# Nanobody variants against a bacterial MIP18 family-like domain-containing protein

Target sequence: MADIEKIKQSLKEVIDPEIGMNVVDLNMIKDIEITNDVVKVKMVLTVPGCPLAAFLKEEVKRKTEEVSEGKKVTVEMLDEKWVPPNF

Starting nanobody, numbered sequentially along the chain rather than by an antibody scheme: QVQLVESGGGLVQAGGSLRLSCAASGYTDSIRIVGWFRQAPGKEREGVAAMILRYEYPLYADSVKGRFTISRDKGKNTVYLQMDSLKPEDTATYYCAAYAAINPHKLYLQWGQGTQVTVSS

Computed backbone of the complex, before any changes:
């Protein structure tokens, strides 16, 4: 069964191109929802209008899929403003 | 390792201004973000302003937006917080923090010792 910690560990391989740090440590992953059929990852971008947003979204999807045991993975880009961790 | 030293705190009347400095030394090339935080007695530490250094992209807490300005002197490895229109509610110990990336899989957060800002009514 997929689990949130396994997904977070996989997502540490995804590097934000604006900062050069993984998306998990940057607090860009806001929620991970797992049902019987679906894993939904909710995230934010560090900079509005990032031209690599589609690439980053696809990388998050791909790395989540690697550890989600065949479940459908969706990635939702949230409309909220990013702040750094512990802010 | 990164070391941070804050300076510029003091006592000021409401409506006044102060400029805080955060001087960085050591492995400063590893620093990706500099943040300013504050903590008043009996309250949780809160973020005030931050800058993504690569693009000098500023972020502000809503409570200070329009009054505080974060800036950088790259040649001196120093980040500043210009605090204008100060209110008694801004009274706190102010800390700078460096978000450092020695490798992309581990974010390291280094704190300064803090500088006191007191705003009298």
């Amino acid at each position: 069964m997929a689990d949130i910690e396994k997904i977070k560990q996989s997502l540490k391989e995804v590097i934000d191109p604006e900062i050069g740090m993984n998306v998990v440590d940057l607090n860009m992953i806001k929620d991970i929802e797992i049902t019987n059929d679906v894993v939904k990852v909710k995230m934010v971008l560090t900079v509005p209008g990032c031209p690599l947003a589609a690439f980053l979204k696809e990388e998050v999807k791909r790395k989540t899929e690697e550890v989600s045991e065949g479940k459908k993975v969706t990635v939702e880009m949230l409309d909220e403003k990013w702040v750094p961790p512990n802010f | 390792q990164v070391q941070l030293v804050e300076s510029g705190g003091g006592l000021v009347q409401a409506g006044g201004s102060l400029r805080l400095s955060c001087a960085a030394s050591g492995y400063t090339d590893s620093i990706r973000i500099v943040g300013w935080f504050r903590q008043a007695p009996g309250k949780e530490r809160e973020g005030v302003a931050a800058m993504i250094l690569r693009y000098e992209y500023p972020l502000y807490a809503d409570s200070v937006k329009g009054r505080f300005t974060i800036s950088r002197d790259k040649g001196k490895n120093t980040v500043y917080l210009q605090m204008d229109s100060l209110k008694p509610e801004d009274t706190a110990t102010y800390y700078c923090a460096a978000y450092a990336a020695i490798n992309p899989h581990k974010l390291y957060l280094q704190w300064g010792q803090g500088t006191q800002v007191t705003v009298s009514s």

All structures and binding effects here are computed, not measured.

## CDR3 and CDR2 at the target's loops

The first variant has phenylalanine in place of the binder's Tyr99, which rests on target Pro84 and Pro85 and hydrogen-bonds to the Pro85 backbone. Predicted binding is far worse than that of the parent sequence, the best design so far. No reliable pose emerges. Only a hydroxyl is removed, so its hydrogen bond probably helps anchor CDR3.

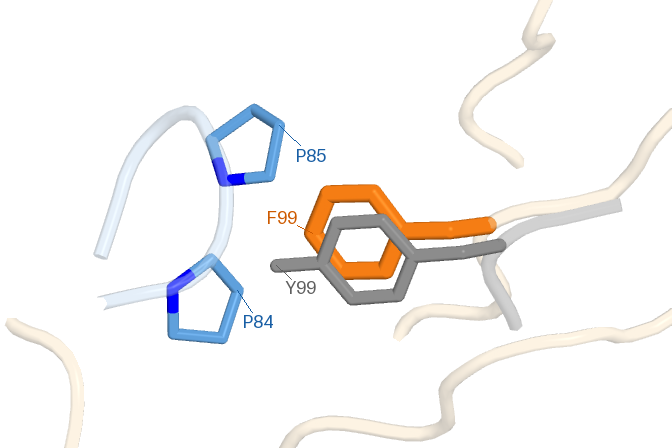
Phenylalanine in place of Tyr99 beside target Pro84 and Pro85, with the old side chain gray, the new one orange and target residues blue. The close-ups each come from a single predicted structure, whose polar contacts are dashed; some don't hold up in repeat predictions, and the text doesn't count them.

In CDR2, glutamate goes in place of Ile52, which lies against target Ile19 and Trp82. The predicted effect is weaker binding. Glu52 keeps Ile19 but trades Trp82 for Val47, and binder Leu59 also leaves Trp82. Binder Arg54 gains a salt bridge to target Glu18, but this apparently cannot offset putting a charge among hydrophobic side chains.

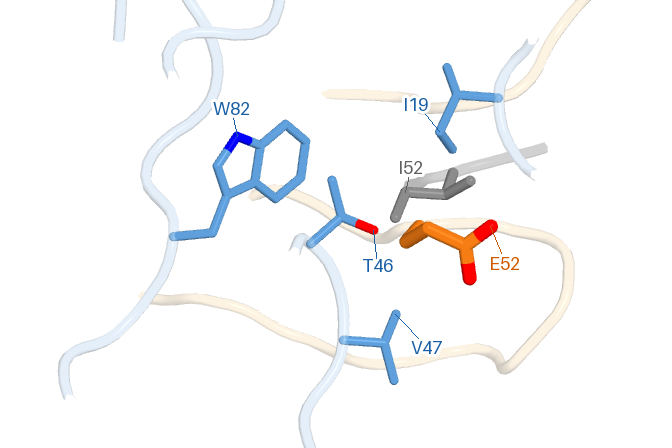
Glutamate in place of Ile52, with target Ile19, Thr46, Val47 and Trp82.

Next comes leucine in place of Ala101, a CDR3 residue touching target Met21. This mutation is predicted to weaken binding. Leu101 reaches target Gly20 as well, but binder His105 and Leu107 lose hydrogen bonds to target Lys12 and Asp25, respectively. The added bulk may nudge the loop out of position.

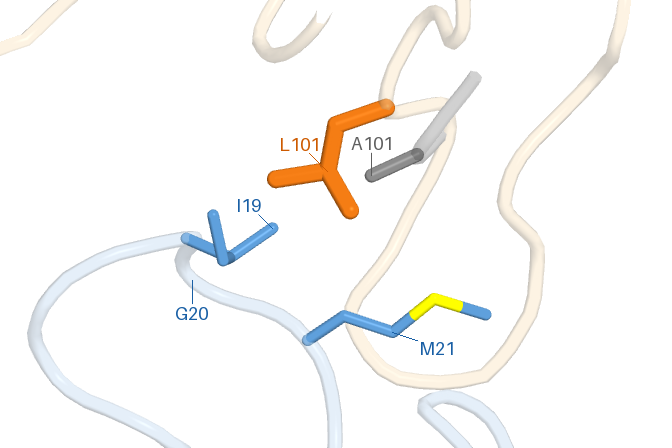
Leucine in place of Ala101, near target Ile19, Gly20 and Met21.

Phenylalanine in place of Tyr99 returns, now with leucine in place of His105, which hydrogen-bonds to the target's Lys12 backbone and, through its own backbone, to Asn22. The computed binding call is a large loss, with no dependable pose. Phe99 does this alone, so little can be learned about Leu105.

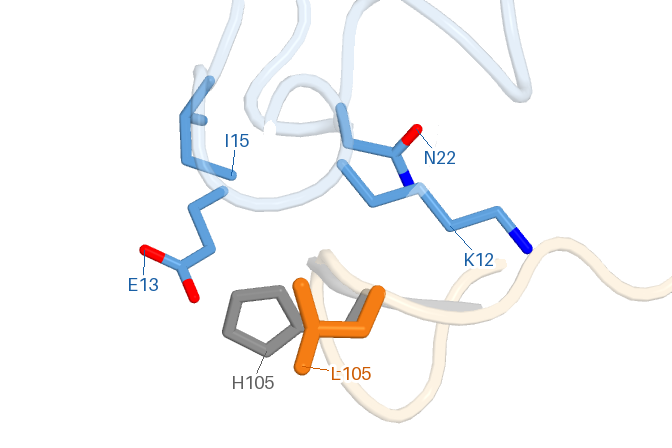
Leucine in place of His105, with target Lys12, Glu13, Ile15 and Asn22.

Another pair is arginine in place of Tyr99 and serine in place of Pro104, which touches target Ile15 and makes backbone hydrogen bonds with Asn22. Modelled binding is far below that of the parent sequence, and the binder cannot be placed with confidence. Removing the aromatic ring or loosening the proline turn could each contribute.

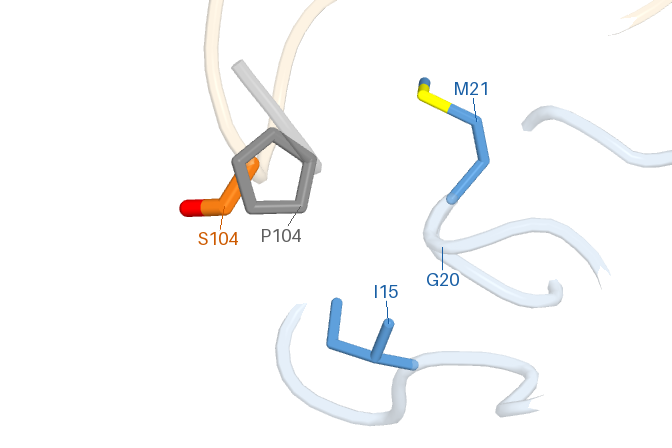
Serine in place of Pro104, laid onto the earlier design's pose, near target Ile15, Gly20 and Met21.

Further along CDR3, methionine goes in place of Leu107, which sits against target Met21, Asp25 and Pro85 and bonds to Asp25 through its backbone. Binding is expected to get stronger, and this variant becomes the parent sequence. Met107 keeps all those contacts, while binder Arg32 gains target Met21 and binder Leu59 gains Pro84. A flexible, unbranched hydrophobic chain may let the surfaces settle closer.

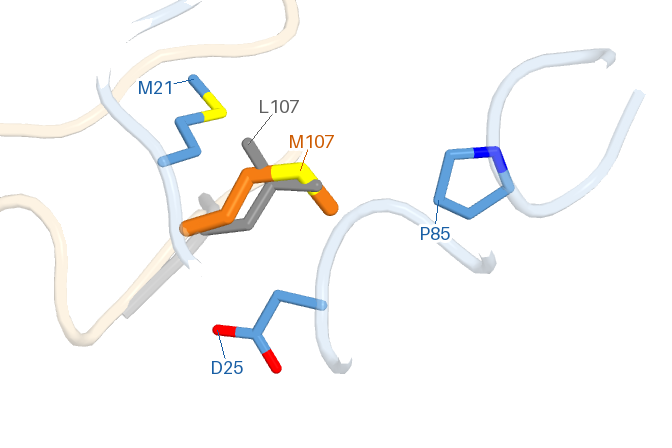
Methionine in place of Leu107, among target Met21, Asp25 and Pro85.

## Around the target's Ile19, Met21 and Pro85

This variant combines tryptophan in place of Ile52, on target Ile19 and Trp82, with methionine in place of Ala101, on Met21. The pair is predicted to weaken binding greatly. Trp52 adds target Glu18, Thr46 and Val47, and Met101 stays on Met21, but binder Tyr57 loses Val47 and Pro48 and binder Met107 loses Pro85. Crowding is plausible, though neither mutation can be singled out.

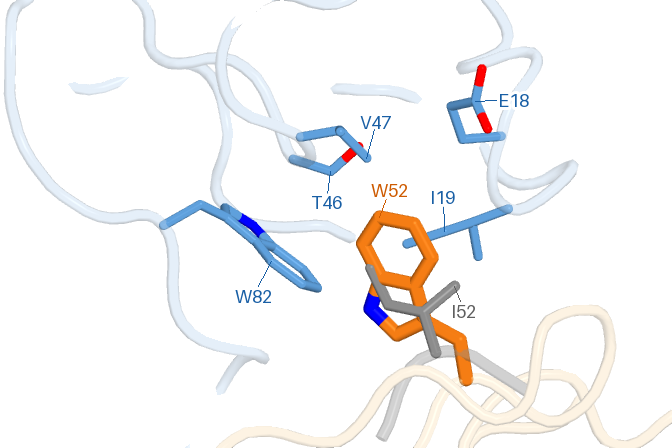
Tryptophan in place of Ile52, with target Glu18, Ile19, Thr46, Val47 and Trp82.

Leucine in place of Tyr99, the residue on the target's proline pair, comes with serine in place of Ala100, which only grazes target Met21. The predicted call is a large loss, and the pose is uncertain. Leucine offers neither a ring nor a side-chain hydrogen bond, a likely cause, although serine's share is unknown.

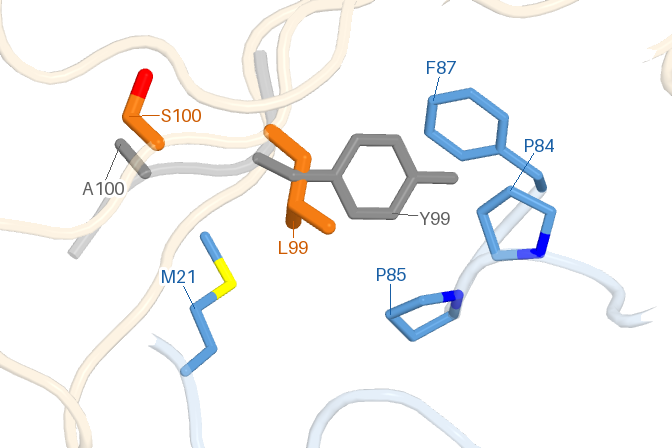
Leucine in place of Tyr99 and serine in place of Ala100, with target Met21, Pro84, Pro85 and Phe87.

Back at target Ile19 and Trp82, arginine goes in place of Ile52. Predicted binding is worse than the parent sequence's. Arg52 keeps both contacts, but binder Tyr55 loses its hydrogen bond to target Glu18. With either charge faring worse, the site seems to prefer a compact, nonpolar residue.

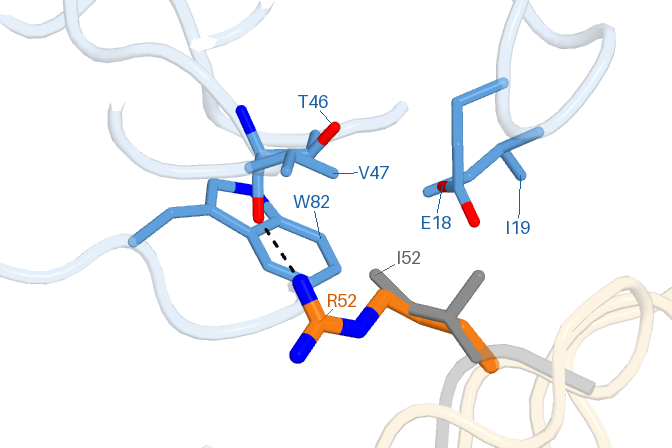
Arginine in place of Ile52, near target Glu18, Ile19, Val47 and Trp82.

Tryptophan in place of Tyr99 puts a different ring at target Pro84 and Pro85. The expected effect is that binding weakens. Trp99 does keep the proline packing and the hydrogen bond to the Pro85 backbone, suggesting that an aromatic hydrogen-bond donor can hold the pose. The contacts do not explain why it trails tyrosine.

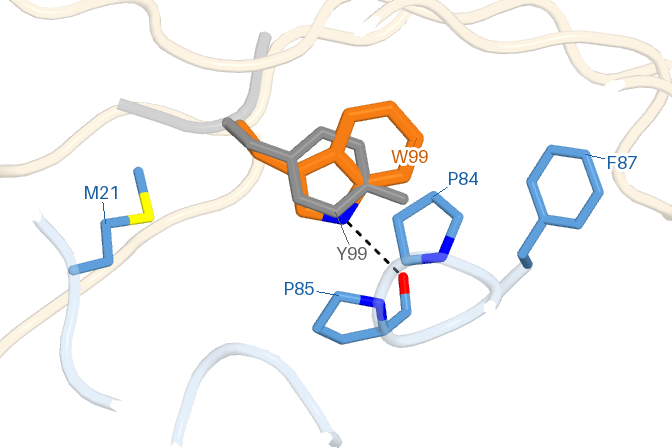
Tryptophan in place of Tyr99, with target Met21, Pro84, Pro85 and Phe87.

The next variant has glycine in place of His105, which contacts target Lys12, Glu13 and Asn22, and isoleucine in place of Leu109, which rests on target Asn86. The pair is predicted to strengthen binding, and both mutations join Met107 in the parent sequence. Gly105 bonds to Asn22 through its backbone, now including a link to the target's backbone. Binder Pro104 lets go of Ile15 and Asn22, and Ile109 only brushes Asn86. Glycine's flexibility may suit this turn, but the credit cannot be divided.

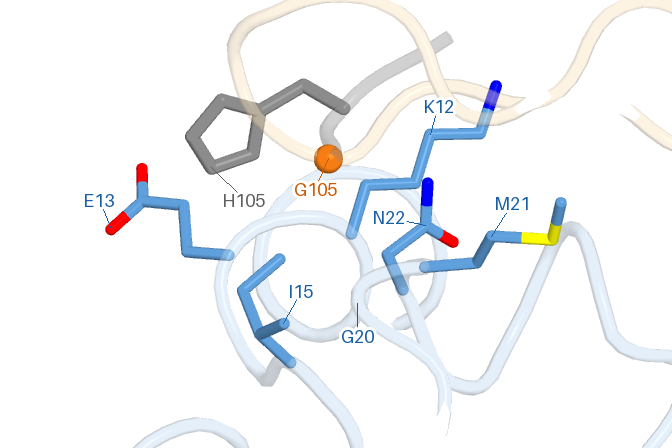
Glycine in place of His105, with target Lys12, Glu13, Ile15 and Asn22.

## The CDR2 strand and CDR1

Aspartate in place of Tyr57, which covers target Val47 and Pro48, is paired with leucine in place of Tyr99, on the proline pair. The computed call is a heavy loss, without a trustworthy pose. Aspartate is a poor match for a nonpolar patch, but Leu99 also appears in an earlier large loss and may suffice.

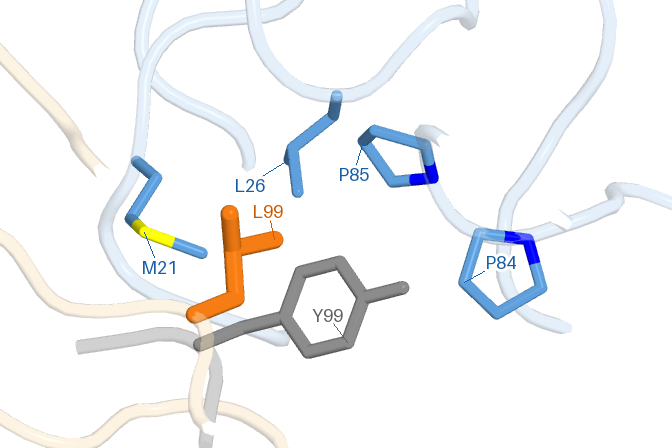
Leucine in place of Tyr99, near target Met21, Leu26, Pro84 and Pro85.

Tryptophan in place of Tyr57 changes the ring over target Val47 and Pro48. Modelled binding is on par with that of the parent sequence, which keeps its tyrosine. Trp57 touches the same residues, so either aromatic face seems adequate.

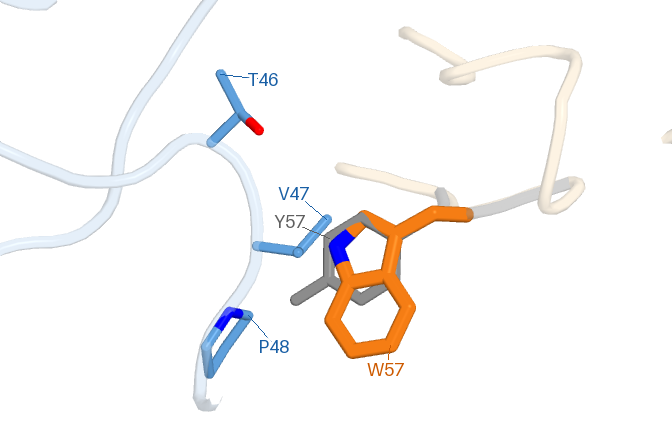
Tryptophan in place of Tyr57, beside target Thr46, Val47 and Pro48.

Nearby, glycine goes in place of Leu59, which nestles against target Trp82, Pro84 and Phe87. Binding is expected to become far weaker. Gly59 makes no lasting contact with the target. Removing the side chain probably leaves this hydrophobic cluster uncovered, and may also loosen the binder's strand.

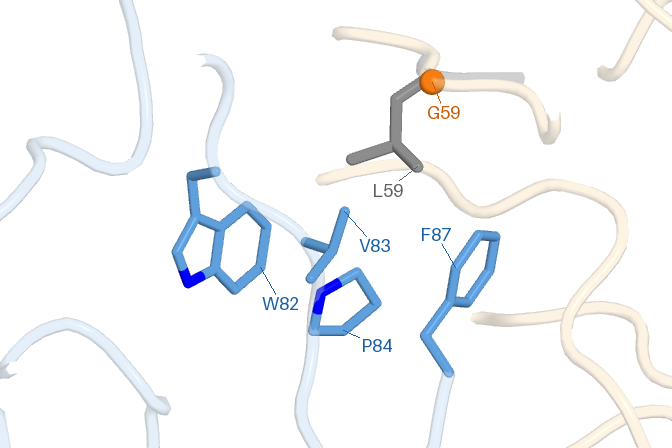
Glycine in place of Leu59, with target Trp82, Val83, Pro84 and Phe87.

In CDR1, glutamine in place of Arg32 accompanies lysine in place of Ile33. Arg32 hydrogen-bonds to the target's Ile19 backbone and lies along Ile19 and Met21, while Ile33 touches target Trp82. Together the mutations are predicted to weaken binding sharply, and no convincing pose is found. Glutamine's shorter reach or lysine's charge in nonpolar surroundings could be responsible.

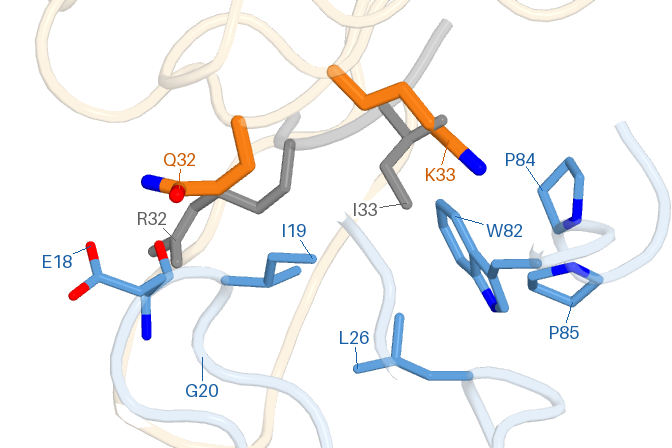
Glutamine in place of Arg32 and lysine in place of Ile33, near target Glu18, Ile19, Gly20 and Trp82.

## The target's Glu18 edge and proline pair

Isoleucine goes in place of Tyr55, which packs against and hydrogen-bonds to target Glu18, along with leucine in place of Ala100, at the fringe of target Met21. The predicted call is essentially no change, and neither mutation is kept. Ile55 merely skims Glu18 and Val47, and Leu100 hardly meets Met21. The Tyr55 hydrogen bond looks dispensable, unless the mutations offset each other.

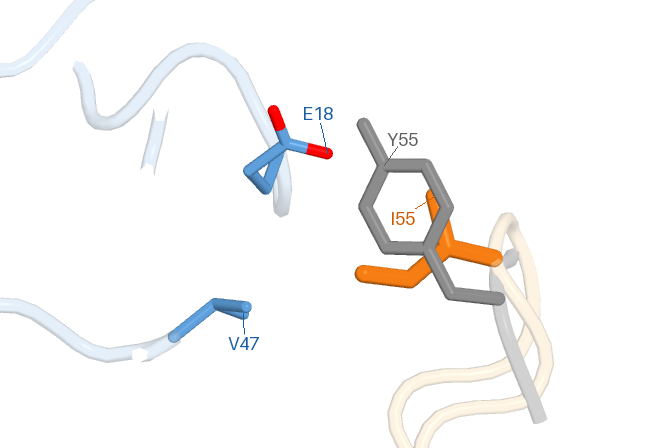
Isoleucine in place of Tyr55, beside target Glu18 and Val47.

Glutamate in place of Tyr99, on target Pro84 and Pro85, comes with valine in place of Ile109, which lightly touches target Asn86. Predicted binding falls far below the parent sequence's, with no settled pose. A carboxylate cannot donate a hydrogen bond to the Pro85 carbonyl, making Glu99 the likelier cause, though it is not tested alone.

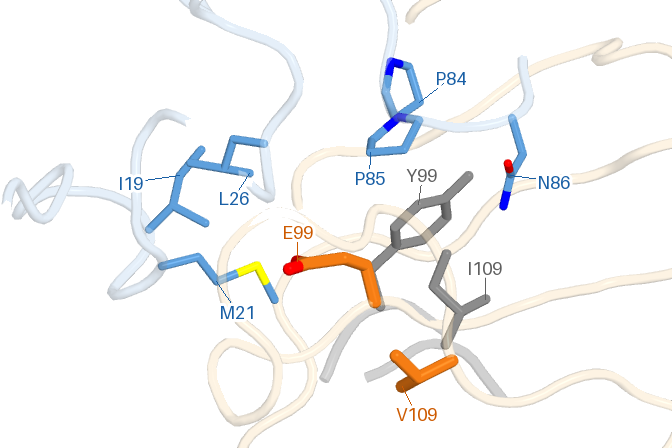
Glutamate in place of Tyr99 and valine in place of Ile109, laid onto the earlier design's pose, with target Met21, Pro84, Pro85 and Asn86.

Arginine in place of Tyr99 now faces the same prolines as a single mutation. The predicted effect is much weaker binding, again with no reliable pose. Arginine can donate hydrogen bonds, so a donor on a flexible, charged chain is apparently not enough.

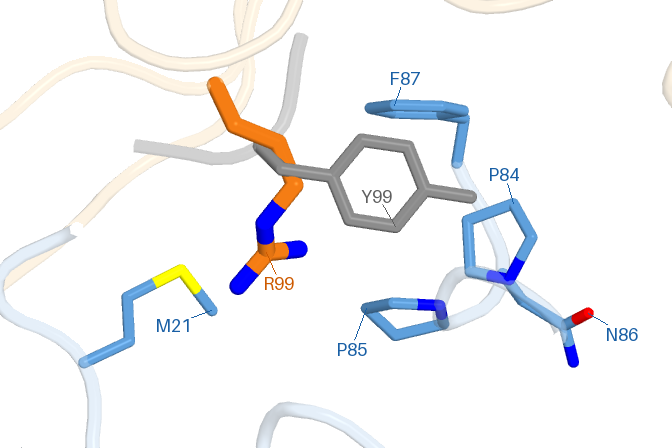
Arginine in place of Tyr99, near target Met21, Pro84, Pro85, Asn86 and Phe87.

## What this target wants from a binder

The best design overall carries Gly105, Met107 and Ile109, and is predicted to bind far better than the starting nanobody, with a confidently modelled interface.

Final sequence: QVQLVESGGGLVQAGGSLRLSCAASGYTDSIRIVGWFRQAPGKEREGVAAMILRYEYPLYADSVKGRFTISRDKGKNTVYLQMDSLKPEDTATYYCAAYAAINPGKMYIQWGQGTQVTVSS

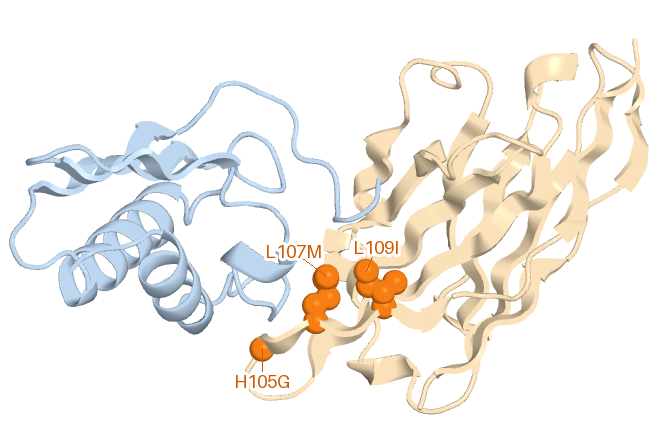
The final complex, with the target pale blue, the binder pale orange and side chains that differ from the start as orange spheres.

The predictions favor a binder that covers the target's hydrophobic loop residues and hydrogen-bonds to their backbone. Binder position 99 needs an aromatic ring with a donor for the Pro85 carbonyl: tyrosine does best, and tryptophan is the only replacement tried that holds the pose. Leu59 supplies hydrophobic bulk against target Trp82, Pro84 and Phe87, and Ile52 a compact nonpolar fit at target Ile19 and Trp82. Binder position 57 accepts tyrosine or tryptophan over target Val47 and Pro48, while Arg32 and Ile33 are best kept, on the evidence of their joint mutation.

In CDR3, the predictions favor a small residue at 101, methionine at 107 against target Met21, Asp25 and Pro85, and Gly105 at target Asn22 together with Ile109. Binder positions 55 and 100 appear more tolerant. The predictions disfavor charge at 52 or 99, removing the donor at 99, stripping the side chain from 59, and enlarging 101, alone or with 52, where new local contacts come with losses elsewhere.